A lysine on a β-strand, flanked by two aspartates of the binder, marks this site on gamma-butyrobetaine dioxygenase from Planctomycetaceae. The binder is a nanobody, numbered sequentially rather than by an antibody scheme. All structures and binding effects here are computed, not measured.

Target: MSVLPPESIKAQISTQVLEMTWQEQEKPFAIPFRVLRGLCPCAVCVNEMTGVRTYFVDDAPEDIQPEKMELIGNYAVKILWSDGHTTGLYTWEYLKKIQRESQSESQITDAL

Starting nanobody: EVQLVESGGGLVQPGGSLRLSCAASGFLFNLHGMSWVRQAPGKGLEWVAVIDDDGSDKDYVDSVKGRFTISRDNAKKSLYLQMNSLRAEDTAVYYCARVFIYITGGPWILDVRGQGTLVTVSS

Backbone model:
Amino acid sequence: MSVLPPESIKAQISTQVLEMTWQEQEKPFAIPFRVLRGLCPCAVCVNEMTGVRTYFVDDAPEDIQPEKMELIGNYAVKILWSDGHTTGLYTWEYLKKIQRESQSESQITDAL
Amino acid sequence: EVQLVESGGGLVQPGGSLRLSCAASGFLFNLHGMSWVRQAPGKGLEWVAVIDDDGSDKDYVDSVKGRFTISRDNAKKSLYLQMNSLRAEDTAVYYCARVFIYITGGPWILDVRGQGTLVTVSS
């Protein structure tokens, strides 16, 4: 079952977040650029055979930002990052998964 | 249903001014960046100006900087383009457009466009 595109996407450079508005009645969700870059799902960042991540949020530059976005069909956005990384294709389903996992972690106190 | 309805076009002499308006309905106007694009006769679409959702970020194509001002009134769900010092090359159909992907400094991806309003700059 495909996930519908968000209503809008805003890359806010002053606050370093990507803001996504999924439906009229949902609050916008903001994810830091650095987190989104570190969660890049491409074959460079995630081994396609094992599914094991090899590039992490801590590896991303603190000032990372999107330079361009391209729509891929009606199911994804490709983000061209300021560190030269251009292979990141983020499906709407994957972005929604990131949102759900981030919101679930926010509701649970971090264990240190 | 998303609707964008432009108005305020007309015939004007070089050096004159016009103010374009765009009435928006069918979506949360205050959550979207907005843009003006234009199409001169026999030419492709040209991006003219953009404004973010709260109006704090604006940008213009170089050929209109200092002459055109984009603004919005979120309470009235309206977008405006003040065009001063008009030139013959500004003759075009002007379209109001909604921004789907807004990146500060660009580029922007537009997803909805109105029917347009004709601006003719001629002696």

## Trial 1: Thr104

The binder's Thr104, in CDR3, hydrogen-bonds to the backbone of target Ala11 and rests against Ile13. Can a variant with glutamine in place of Thr104 out-bind the starting design?

Yes, by a wide predicted margin, and the edit is kept. Glutamine retains the backbone pairing and adds hydrogen bonds to target Ile13 and Ser14, probably thanks to its longer polar reach. Binder His32 also gains hydrogen bonds to target Glu7.

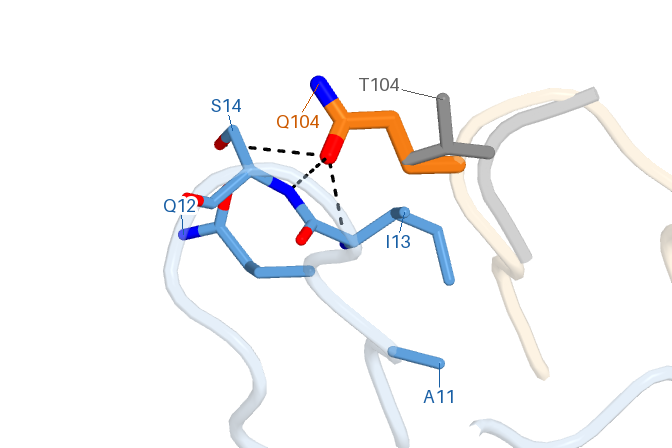
Glutamine (orange) in place of Thr104 (gray), with target Ala11, Gln12, Ile13 and Ser14 (blue). Throughout, dashed lines are the polar contacts of just the one model drawn; the discussion ignores those that don't recur across predictions.

## Trial 2: Gln104

Binder Gln104 now bonds to target Ala11, Ile13 and Ser14. Does leucine in its place impair binding?

Yes, predicted binding is severely impaired, and glutamine stays. No reliable pose emerges, plausibly because leucine's side chain cannot form hydrogen bonds.

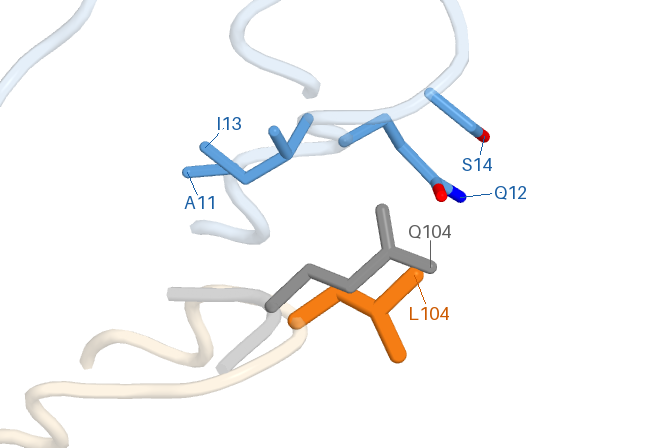
Leucine in place of Gln104, with target Ala11 through Ser14.

## Trial 3: Tyr102

Binder Tyr102 pairs its backbone with target Ile9 and Ala11 and lies against Lys10. What is the expected effect of glutamine in its place?

It is expected to diminish binding greatly, so tyrosine remains. The variant cannot be placed with confidence, which suggests that the ring's broad contact with the lysine matters.

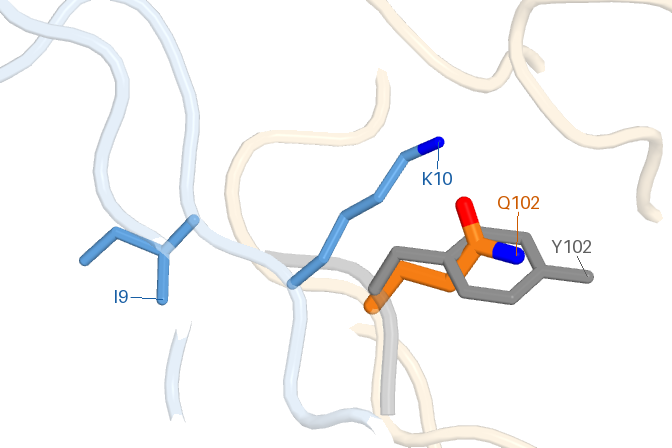
Glutamine in place of Tyr102, with target Ile9 and Lys10.

## Trial 4: Gly33

Gly33, in the binder's CDR1, makes no lasting target contact. True or false: alanine in its place changes binding very little.

False; predicted binding deteriorates, and glycine stays. Alanine makes no lasting contact either, but neighboring His32 loses a hydrogen bond to target Glu7. The added methyl group may shift the loop.

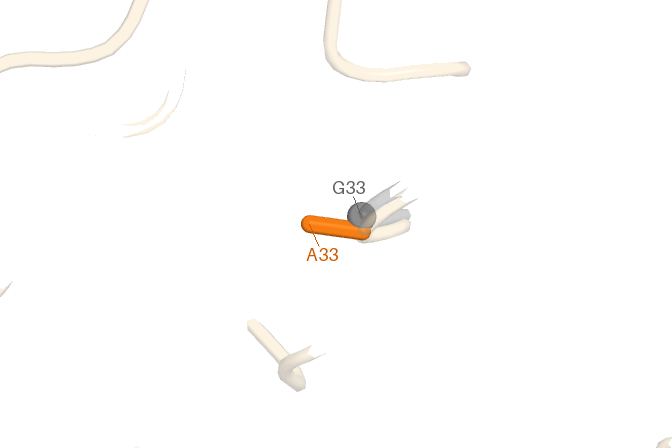
Alanine in place of Gly33, with no target residue near enough to show.

## Trial 5: Ile103

Binder Ile103 nestles among target Ala11, Lys68 and Met69. Can tyrosine in its place be regarded as beneficial?

No, it is predicted to be highly detrimental and is dropped. The variant has no dependable pose, perhaps because the ring is too bulky for this space.

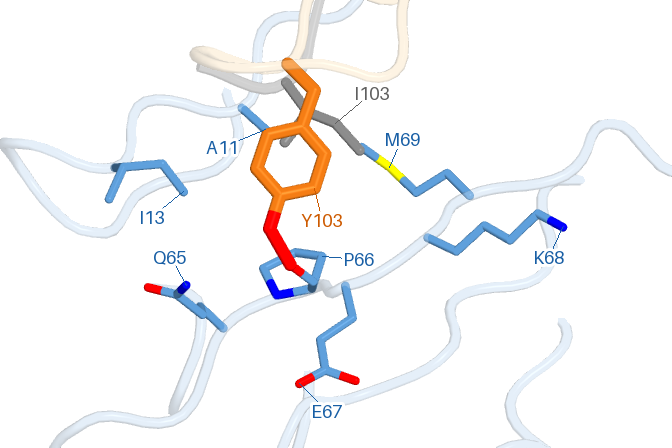
Tyrosine in place of Ile103, with target Ala11, Ile13 and Gln65 through Met69.

## Trial 6: Ile101

Binder Ile101 presses against target Ile9 and Met69. Does aspartate in its place help, hurt or make no difference?

It hurts badly in the prediction, so isoleucine stays. No convincing pose appears, and burying a charge against these hydrophobic residues is the likely cost.

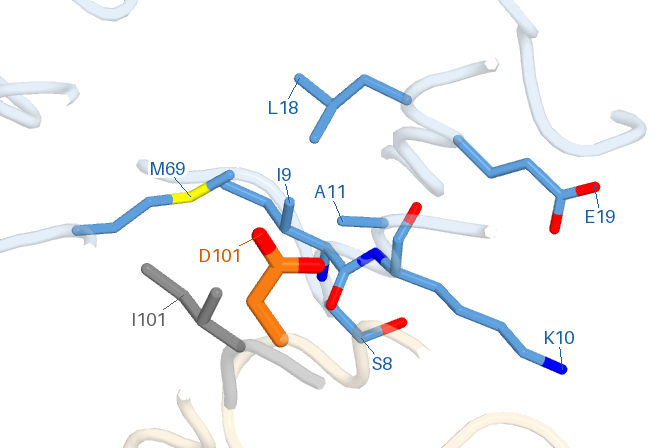
Aspartate in place of Ile101, with target residues including Ile9, Leu18 and Met69.

## Trial 7: Gln104

Binder Gln104 reaches past target Ala11 to bond with Ile13 and Ser14. Can a variant with tyrosine in its place out-bind the best design so far?

No, it is predicted to fall far short and is set aside. Tyrosine keeps the backbone pairing but lies on target Lys10 and Gln12, giving up the bonds to Ile13 and Ser14. Binder Asp52 and Tyr102 also lose their hold on the lysine, suggesting that the new ring crowds it.

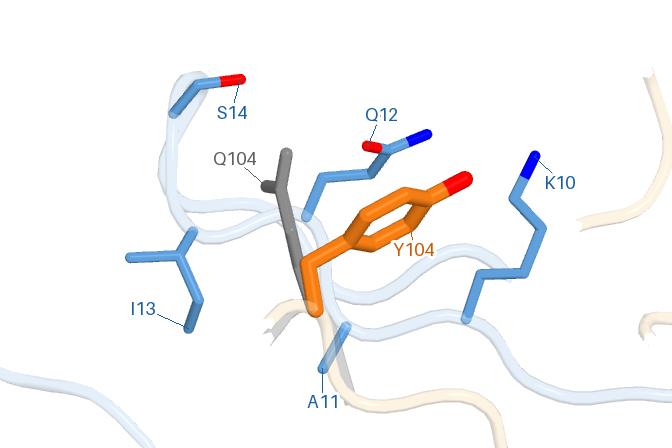
Tyrosine in place of Gln104, with target Lys10 through Ser14.

## Trial 8: Leu31

In the best design so far, Leu31 of CDR1 touches target Thr21 and bonds through its backbone to Ser8. Does histidine in place of Leu31 impair binding?

No, it improves predicted binding and is carried forward. Histidine keeps the same contacts, while binder His32 loses its hydrogen bonds to target Glu7. The contacts do not explain the gain.

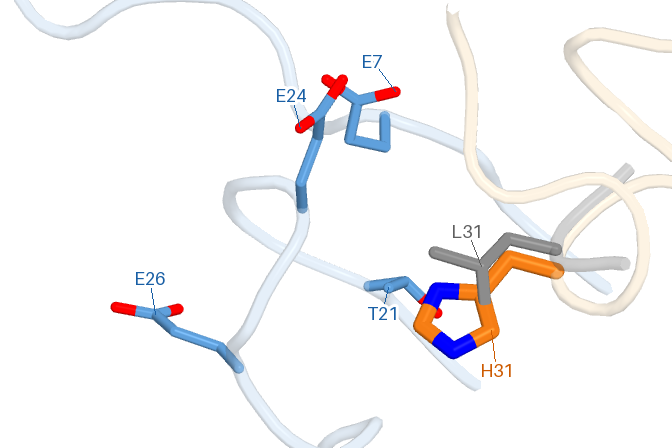
Histidine in place of Leu31, with target Glu7, Thr21, Glu24 and Glu26.

## Trial 9: Phe100

Binder Phe100 sits among target Pro6, Glu7, Ser8, Leu71 and Trp92, its backbone paired with Ile9. True or false: alanine in its place changes binding very little.

False; computed binding deteriorates sharply, and phenylalanine stays. The pose becomes uncertain, presumably because a methyl group cannot fill the space the ring leaves.

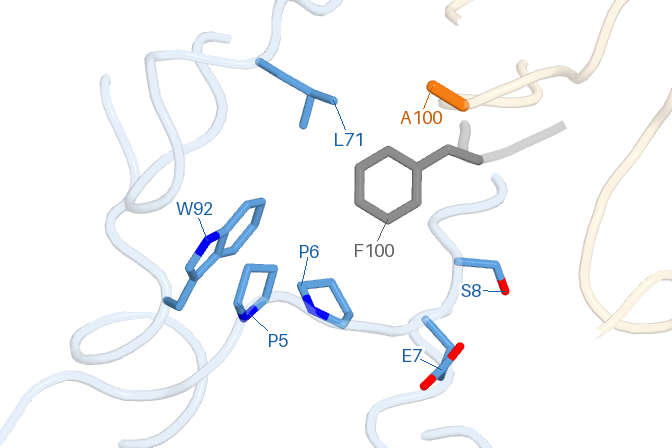
Alanine in place of Phe100, with target Pro5 through Ser8, Leu71 and Trp92.

## Trial 10: Leu28

In the best design so far, Leu28 of CDR1 leans on target Glu24. Can arginine in its place be regarded as beneficial?

Yes, it is predicted to be beneficial and is kept. Arginine forms salt bridges with target Glu7 and Glu26 and hydrogen bonds to the backbone of Trp22, Gln23 and Gln25. Binder His31 also gains a bond to target Glu7. A positive group rich in hydrogen-bond donors seems well suited to this acidic patch.

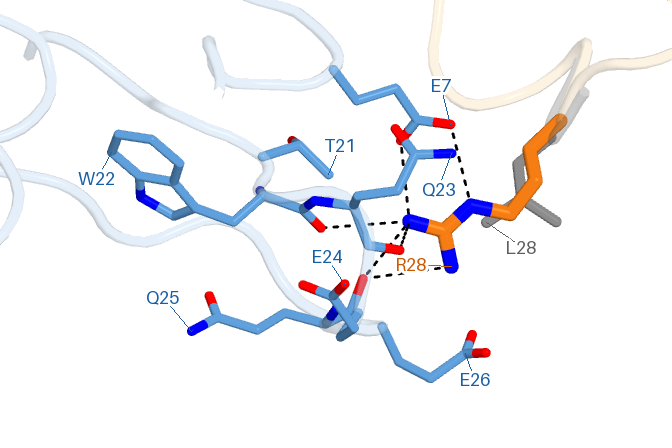
Arginine in place of Leu28, with target Glu7 and Thr21 through Glu26.

## Trial 11: Asn30

Binder Asn30, in CDR1, has no consistent target contact. What is the expected effect of arginine in its place?

It is expected to have essentially no effect, so asparagine remains. Arginine only grazes target Glu26, probably too loosely for its charge to count.

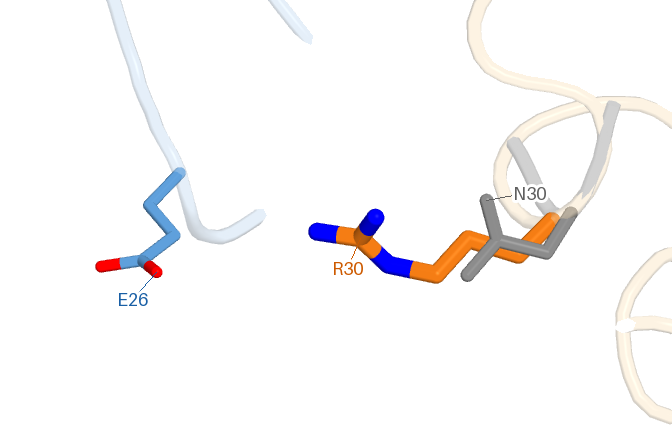
Arginine in place of Asn30, with target Glu26.

## Trial 12: Ile101

Binder Ile101 contacts target Ile9 and Met69. Is leucine in its place helpful, harmful or neutral?

It is predicted to be harmful and is dropped. Leucine touches the same residues, but binder Ile103 loses target Lys68, and binder Gln104 loses bonds to the backbone of target Ala11 and Ile13. The different branching may nudge CDR3 out of alignment.

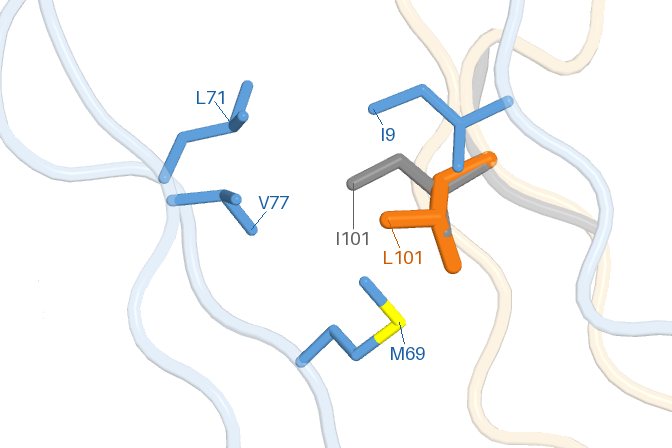
Leucine in place of Ile101, with target Ile9, Met69, Leu71 and Val77.

## Trial 13: His31

Binder His31 bonds to target Glu7 and Ser8 and touches Thr21. Can a variant with isoleucine in its place out-bind the best design so far?

No, the prediction is roughly a tie, and histidine stays. Isoleucine contacts the same residues without the hydrogen bond to Glu7, so that bond appears to contribute little.

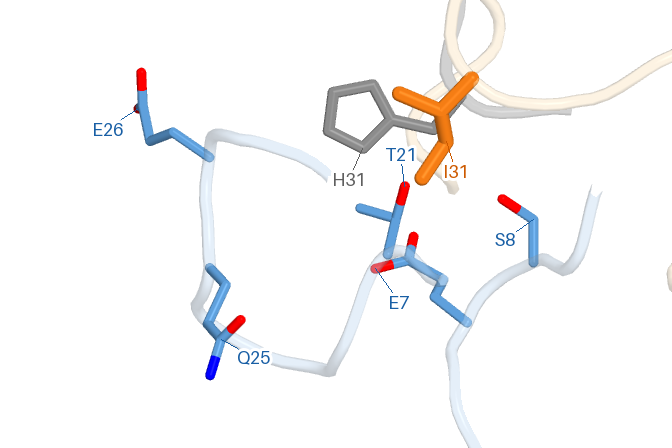
Isoleucine in place of His31, with target Glu7, Ser8, Thr21, Gln25 and Glu26.

## Trial 14: Tyr102

Binder Tyr102 lies along target Lys10, its backbone bonded to Ile9 and Ala11. Does glutamate in its place impair binding?

Yes, modelled binding is greatly impaired, and tyrosine is retained. Glutamate keeps those contacts and its neighbors gain some packing, but binder Asp52 loses its salt bridge to the lysine, and binder Pro107 leaves target Lys68. Another acid may compete with the aspartate, though glutamine's poor showing here points to the missing ring as a shared cause.

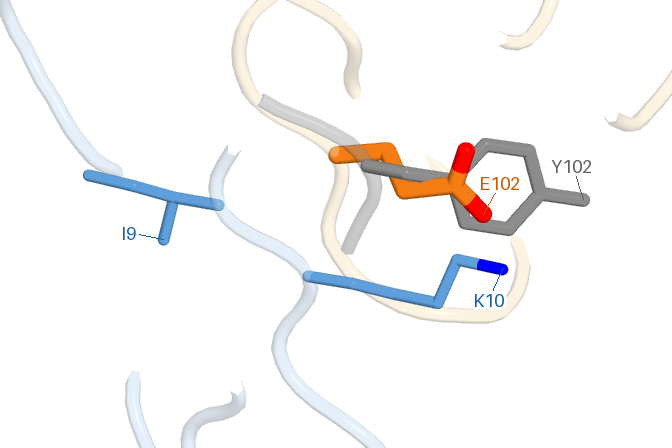
Glutamate in place of Tyr102, with target Ile9 and Lys10.

## Trial 15: Arg28

Binder Arg28 bridges target Glu7 and Glu26 and bonds to the nearby loop backbone. What is the expected effect of lysine in its place?

It is expected to diminish binding, so arginine stays. Lysine merely brushes target Glu7 and Gln25. Charge alone apparently cannot replace arginine's reach and hydrogen bonding.

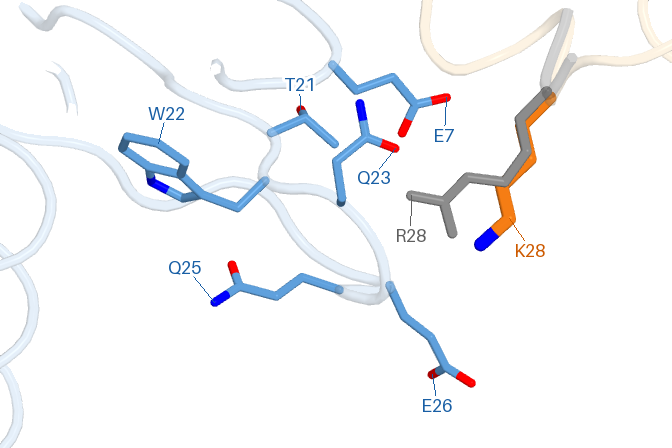
Lysine in place of Arg28, with target Glu7, Thr21 through Gln23, Gln25 and Glu26.

## Trial 16: Ile101

Binder Ile101 meets target Ile9 and Met69. True or false: proline in its place changes binding very little.

False; predicted binding deteriorates steeply, and the edit is discarded. No trustworthy pose results. Proline probably distorts the extended backbone that CDR3 pairs with the target strand.

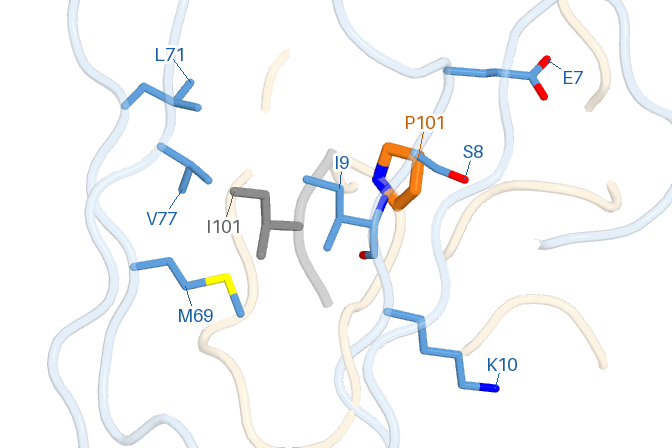
Proline in place of Ile101, with target Glu7 through Lys10, Met69, Leu71 and Val77.

## What this target wants

The best design overall comes from trial 10 and carries Arg28, His31 and Gln104. It is predicted to bind far better than the start, with a confidently modelled interface.

Final nanobody: EVQLVESGGGLVQPGGSLRLSCAASGFRFNHHGMSWVRQAPGKGLEWVAVIDDDGSDKDYVDSVKGRFTISRDNAKKSLYLQMNSLRAEDTAVYYCARVFIYIQGGPWILDVRGQGTLVTVSS

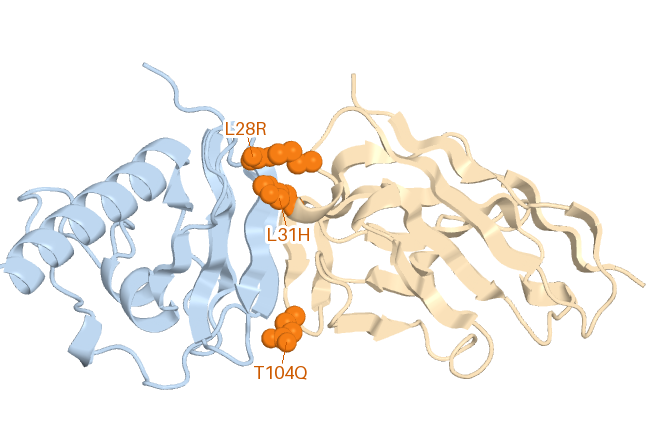
The final complex, with the target pale blue, the binder pale orange and the side chains that differ from the start as orange spheres.

The predictions favor a CDR3 that pairs backbone to backbone with target Ile9 and Ala11. Along it, they favor a large hydrophobic ring at binder position 100, isoleucines at 101 and 103, tyrosine at 102, and a long hydrogen-bonding side chain such as glutamine at 104. In CDR1 they favor arginine at 28, facing target Glu7 and Glu26, while position 31 accepts histidine or isoleucine. Binder Asp52 and Asp53 form salt bridges with target Lys10, although no trial edits them.

The predictions weigh against shrinking Phe100, enlarging Ile103, trading Tyr102 for a flexible polar residue, or putting leucine or tyrosine at 104. They also disfavor aspartate or proline at 101. Even mild-looking edits carry a predicted cost: leucine at 101, lysine at 28 and alanine at 33.